# Nanobody substitutions at an interface with NusB

The target was the transcription antitermination protein NusB from Pseudomonadota.

Target sequence: MPAQDNSSVRARQGARDLLIKALYQWQLGGHDREELLEQFALEPEYAQIDKRYFRELLAAVIANVTSLDSLITTQADRDVKTVDVIGRAVLLLGLEELNSRPDVPTKVVINEAVELAKRYGAPDCFRFVNAVLDKAAKVIKGRSPSVGGG

Starting nanobody, numbered sequentially rather than by an antibody scheme: QLQLVESGGGLVQAGGSLRLSCTASGSTYIMGWFRQGPGKEREFVASIFWSGALTYYADSVKGRFTISRDNAKNTLYLQMNSLKSEDTAVYYCAAWLASDGFGSFPHWGKGTRVTVSS

Modelled complex:
Amino acid sequence: MPAQDNSSVRARQGARDLLIKALYQWQLGGHDREELLEQFALEPEYAQIDKRYFRELLAAVIANVTSLDSLITTQADRDVKTVDVIGRAVLLLGLEELNSRPDVPTKVVINEAVELAKRYGAPDCFRFVNAVLDKAAKVIKGRSPSVGGG
Amino acid sequence: QLQLVESGGGLVQAGGSLRLSCTASGSTYIMGWFRQGPGKEREFVASIFWSGALTYYADSVKGRFTISRDNAKNTLYLQMNSLKSEDTAVYYCAAWLASDGFGSFPHWGKGTRVTVSS
């Protein structure tokens, strides 16, 4: 289970936290990936995060947004345009992790996304996030929903 | 329907300060300020979450403007310091409700005019 030490886990948790802030700002418009990377490199907490994880996931989410939005629509059984801005940010990040980070167990991706939704989202946002990511994990190539199938 | 009413605009000399207010008719999730200067497109100024835990500012106003909110009064504030002639604009209050989808802010006030004289 311990593929990484505790400082590495905290650094990744910090990167996810900063990614939600960056993805929120990105949805407001006006900034491309490079502008966001420059801005967030100046934030005090940037020194303590997994910087490569932050940069790579930010780039990947933005590059894949059309397919990630389609996956949200399919797995939530509703148009992604009806999903609130924080709920979408958390889902985009979680889906990208499920899709491109096989080194992060499915349970970890979902648990971290739920915690972000609790911290930043509206009430009950975390229930929606949990349901969508759990369904998505069942259909993403190379993922299983949990050991033993639940 | 959510109602947003701005106030506090006026004429101020460059280097001065002004505080804008926006009163909402009910609870909101995210609130923000936008502005539209003469002959310019509307631009983002600042936003703030219900909890106050996340704020965001356009680069042109960082360090000079402070967004805040008083949830007991359903009121959003923008403290504008070190004003420049480039800050001359109609300032709009905007909001998302928790039930609103992502994208552009769906709820808007009518705006309040700020004029910064040199």

All structures and binding effects described here were predicted by computation, not measured in a laboratory.

## 1. Y29N and S47Y

Substituting Y29N and S47Y into the starting nanobody made the modelled interaction much weaker. Binder Y29 had rested against NusB I86, G121 and A122 and hydrogen-bonded to the backbone of Y120 and A122, while binder S47 had hydrogen-bonded to NusB Y24. The design could not be placed reliably. Losing the ring at 29, crowding position 47, or both may have been responsible.

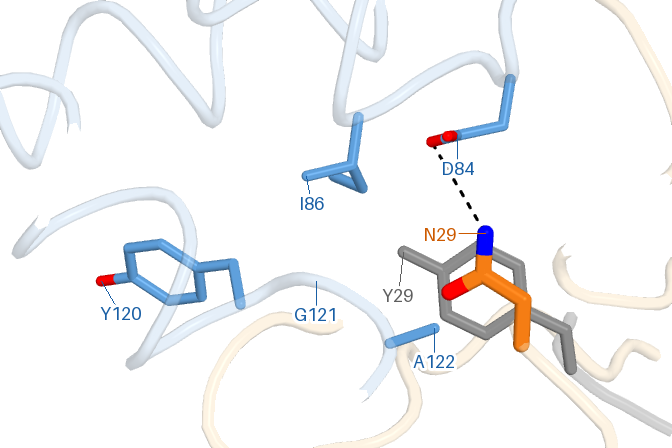
Y29N beside NusB D84, I86 and Y120 to A122, with the old side chain gray, the new one orange and target residues blue. In every panel, a dashed line is a polar contact in that particular model; the description keeps to bonds found in a majority of the models.

## 2. D100I

With D100I, the modelled interaction became much weaker than in the starting design, which remained the current lead. Binder D100 had only grazed NusB D84, yet the isoleucine design had no dependable binding geometry. So marginal a contact did not explain the loss.

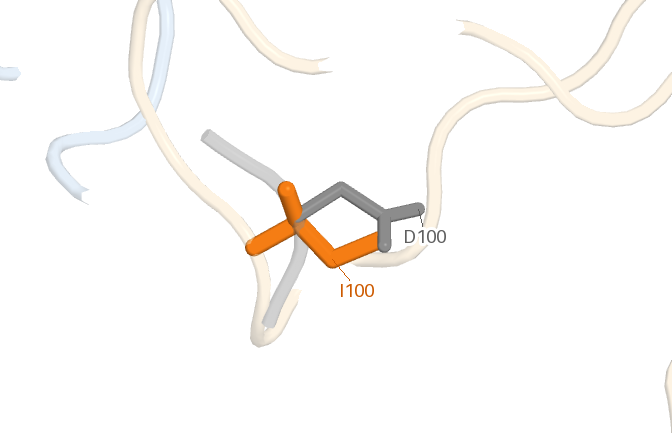
D100I, with the variant laid onto the earlier design's pose.

## 3. Y29H and F102M

Pairing Y29H with F102M greatly weakened the modelled interaction. Binder F102 had nestled among NusB V80, K81, V85 and R88, with a backbone-to-backbone hydrogen bond to V83. Methionine lacks its flat ring, and histidine offers less surface than tyrosine at 29. No reliable complex emerged, and the two effects could not be separated.

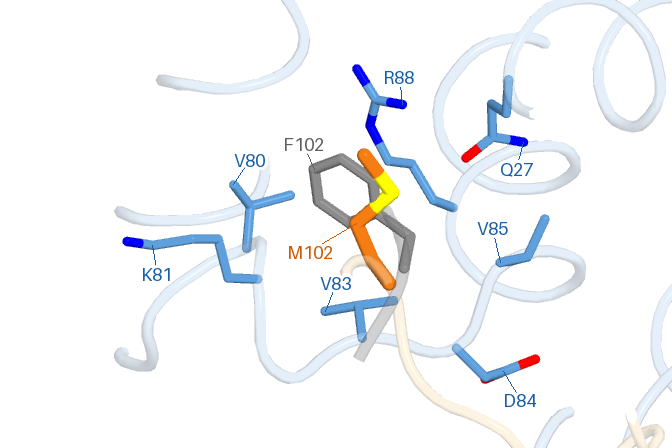
F102M among NusB V80, K81, V83, V85 and R88.

## 4. S51N

The S51N substitution strengthened the modelled interaction, and this design became the current lead. Binder S51 had made no lasting target contact, whereas N51 hydrogen-bonded to the backbone of NusB R119. The longer amide probably reached a partner that serine could not. Binder F49 and A53 also gained packing against NusB Y120.

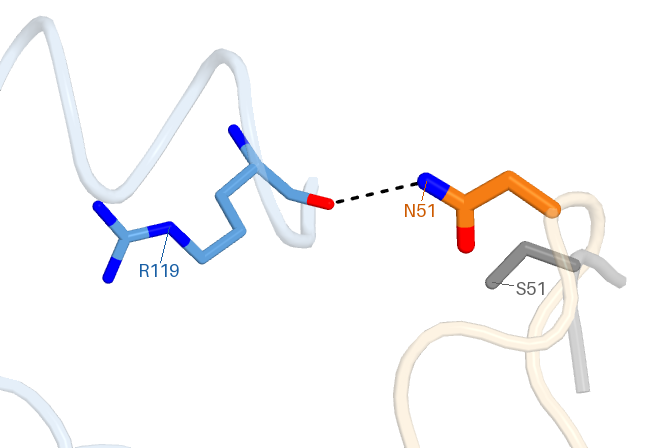
S51N beside NusB R119.

## 5. Y29L and G101S

When Y29L and G101S were added to the current lead, the modelled interaction grew much weaker. Binder Y29 had lain against NusB D84, I86, G121 and A122, while binder G101 had skimmed NusB K81 to D84. The new design's placement was uncertain. Leucine lacks tyrosine's ring and hydroxyl, and serine restricts a backbone more than glycine does, so either could have contributed.

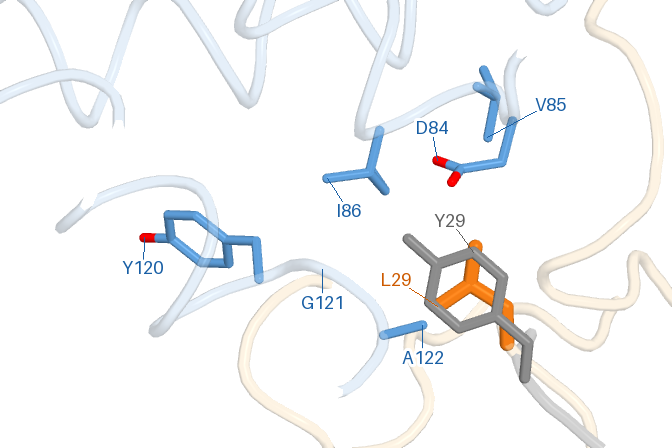
Y29L near NusB D84 to I86 and Y120 to A122.

## 6. L54I

A stronger modelled interaction followed from L54I, which joined N51 in the current lead. Both leucine and isoleucine packed against NusB K21 and Y120, so the contacts alone did not explain the gain. Branching closer to the backbone may have fitted the same surface more closely.

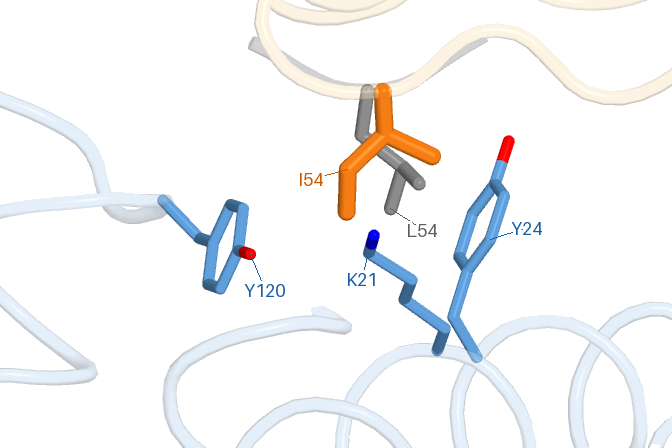
L54I beside NusB K21, Y24 and Y120.

## 7. F105Y

The F105Y design had a much weaker modelled interaction than the current lead. Binder F105 had leaned on NusB L28, but Y105 kept no consistent target contact, and binder W96 lost its packing against NusB V85. The added hydroxyl may have been poorly accommodated in these nonpolar surroundings, displacing the ring and disturbing nearby packing.

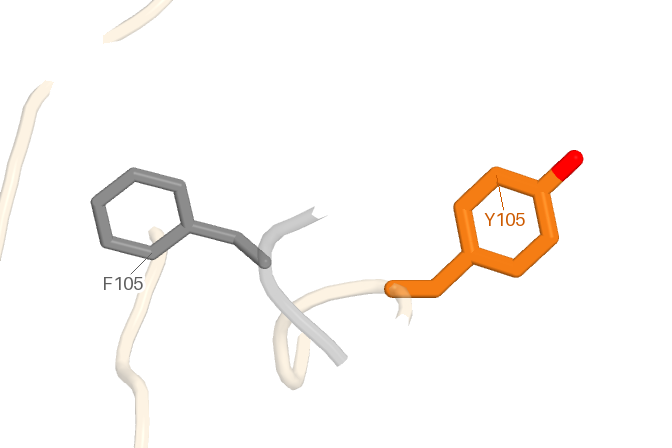
F105Y, with the old binder laid onto the new pose.

## 8. F49Y

After F49Y, the modelled interaction was much weaker. Either ring at binder position 49 contacted NusB Y24, I86 and Y120. Elsewhere, binder Y29 exchanged its hydrogen bond to the NusB Y120 backbone for one to D84. These changes offered no clear explanation, although burying a hydroxyl without a partner was one possible cost.

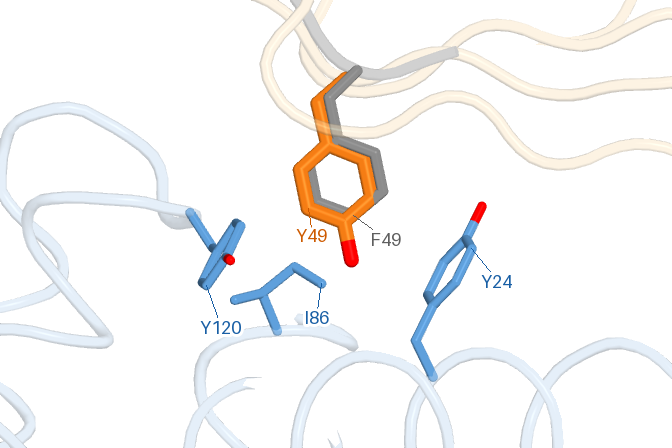
F49Y among NusB Y24, I86 and Y120.

## 9. S47G and A53D

Together, S47G and A53D left the modelled interaction far weaker. In the current lead, binder S47 hydrogen-bonded to NusB Y24, and binder A53 touched NusB Y120. Glycine removed the hydroxyl, while aspartate put a charge at a small nonpolar contact. Both were plausible liabilities, but the design gave no trustworthy arrangement to inspect.

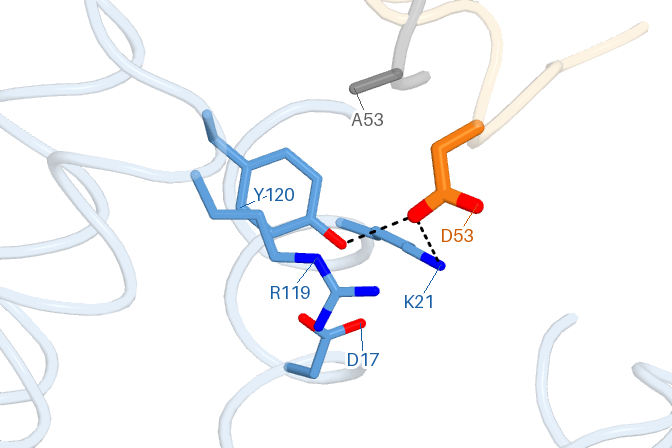
A53D near NusB D17, K21, R119 and Y120.

## 10. S47W

The modelled interaction weakened sharply with S47W. Tryptophan replaced the small hydroxyl-bearing side chain that had bonded to NusB Y24, and the nanobody no longer adopted a well-defined position. The indole may have been too bulky. A need for both small size and a hydroxyl would also fit the tyrosine and glycine designs, though each carried a second substitution.

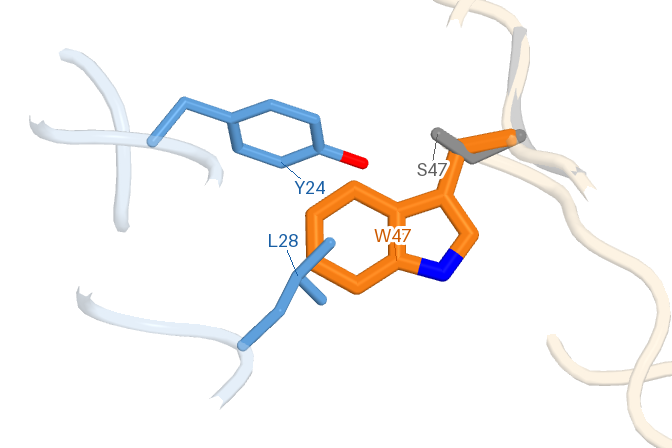
S47W beside NusB Y24 and L28, with the variant laid onto the earlier design's pose.

## 11. W96I

Introducing W96I weakened the modelled interaction, leaving the current lead unchanged. Binder W96 had spanned NusB Y24, L28 and V85, whereas I96 made no persistent target contact. Isoleucine preserved the hydrophobic character but apparently lacked the reach to bridge these helical residues.

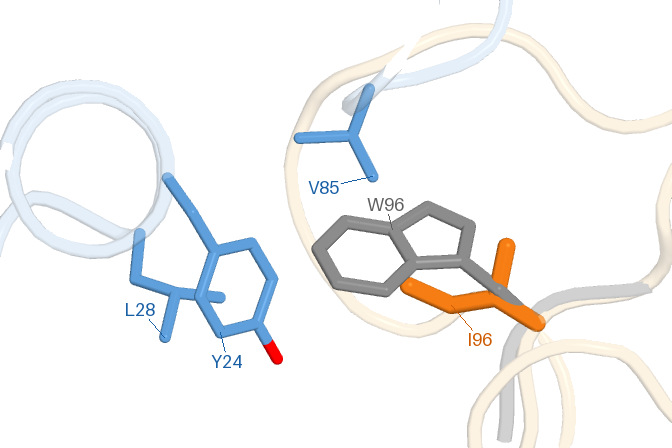
W96I near NusB Y24, L28 and V85.

## 12. I54F

With I54F the modelled interaction became stronger, and the design took over as the current lead. Binder position 54 retained its contact with NusB K21 and traded Y120 for Y24, suggesting that a flat ring suited the lysine's hydrocarbon stem and the neighbouring tyrosine. Binder I30 gained packing against NusB I86. Binder Y29 switched its hydrogen bond from the NusB Y120 backbone to D84, as in design 8, so that switch alone did not signal improvement.

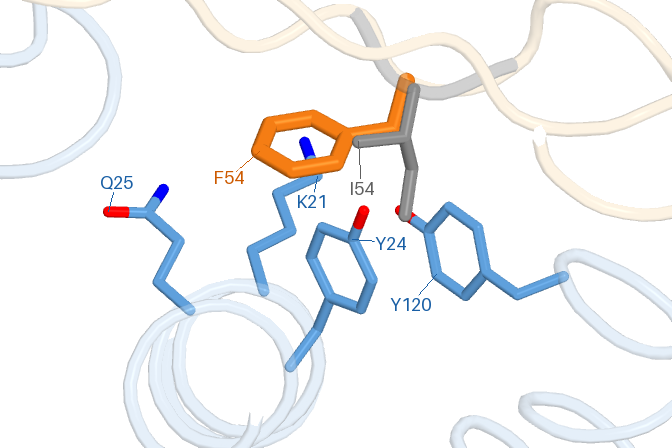
I54F among NusB K21, Y24, Q25 and Y120.

## 13. F54L and D100E

Combining F54L and D100E produced a much weaker modelled interaction. Binder F54 had packed against NusB K21 and Y24, and binder D100 had brushed NusB T82 to D84. The design could not be positioned with confidence. Leucine at 54 had allowed a defined complex earlier, which cast suspicion on the longer glutamate, but its effect was not isolated.

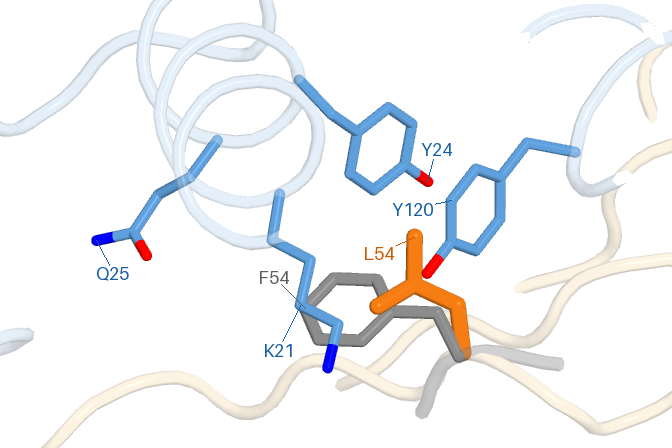
F54L near NusB K21, Y24, Q25 and Y120.

## 14. D100S

On its own, D100S made the modelled interaction much weaker. Serine, like aspartate, made only glancing contact with NusB T82 to D84. However, binder W50 lost packing against NusB G121, and binder W96 lost it against NusB Y24 and V85. Since the isoleucine and glutamate designs had also fared badly, aspartate may have helped to shape the binder's own loop.

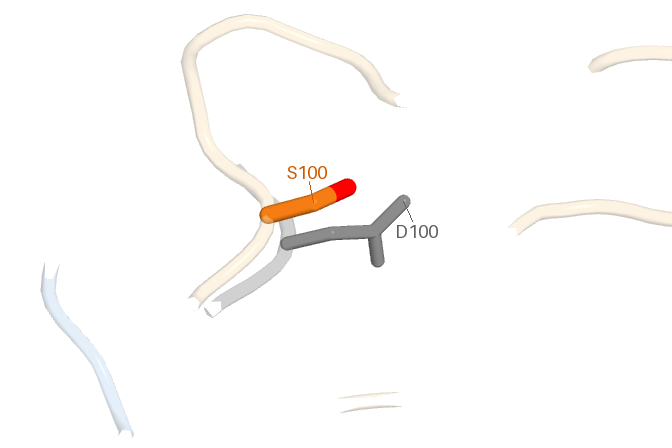
The D100S substitution in the binder.

## 15. F49W and Y56V

The modelled interaction grew stronger with F49W and Y56V, and both were kept. Binder W49 preserved the contacts with NusB Y24, I86 and Y120 and added K21. Binder V56 gave up tyrosine's hydrogen bond to NusB Q25 but packed against Y24 as well as Q25 and L28.

Elsewhere, binder F54 reached NusB F40, binder W50 lost its packing and hydrogen bond with NusB G121, and binder K62 lost a salt bridge to NusB E43. Broader nonpolar packing may have outweighed these losses, although neither substitution could be credited alone.

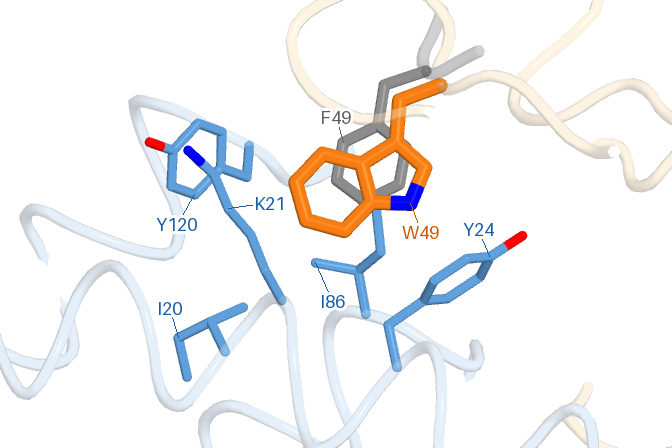
F49W among NusB I20, K21, Y24, I86 and Y120.

## What the predictions favored

Design 15 was the best overall, carrying F49W, S51N, L54F and Y56V relative to the start. Its modelled interaction was much stronger than the starting nanobody's, and its interface was predicted with confidence.

Final sequence: QLQLVESGGGLVQAGGSLRLSCTASGSTYIMGWFRQGPGKEREFVASIWWNGAFTVYADSVKGRFTISRDNAKNTLYLQMNSLKSEDTAVYYCAAWLASDGFGSFPHWGKGTRVTVSS

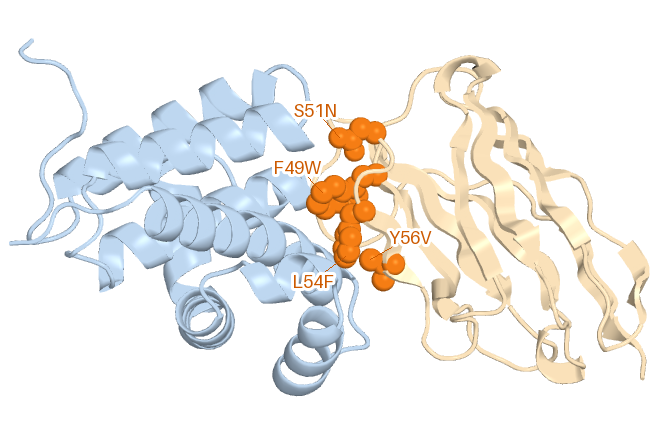
The final complex, with NusB pale blue, the binder pale orange and side chains that differ from the start as orange spheres.

The predictions favored broad aromatic packing against NusB's helices. Binder W49 and F54 shared NusB K21 and Y24, with binder V56 alongside. Binder W96 bridged NusB L28 and V85, binder F102 lay among NusB V80, K81, V85 and R88, and binder Y29 linked NusB D84 and I86 to the loop at G121 and A122. Binder I30, F44 and A53 added further packing.

The favored polar side chains were compact: serine at binder position 47 for NusB Y24, asparagine at 51 for the NusB R119 backbone, and aspartate at 100 despite its scant target contact. Binder D59 and K62 hydrogen-bonded to NusB H31 and Q39 respectively, but were never varied.

In the binder, the predictions argued against bulk at 47, tyrosine in place of phenylalanine at 49 or 105, a smaller side chain at 96, and replacement of D100. Replacing Y29, G101 or F102, or placing a charge at 53, also looked unfavorable, though that evidence came only from paired substitutions.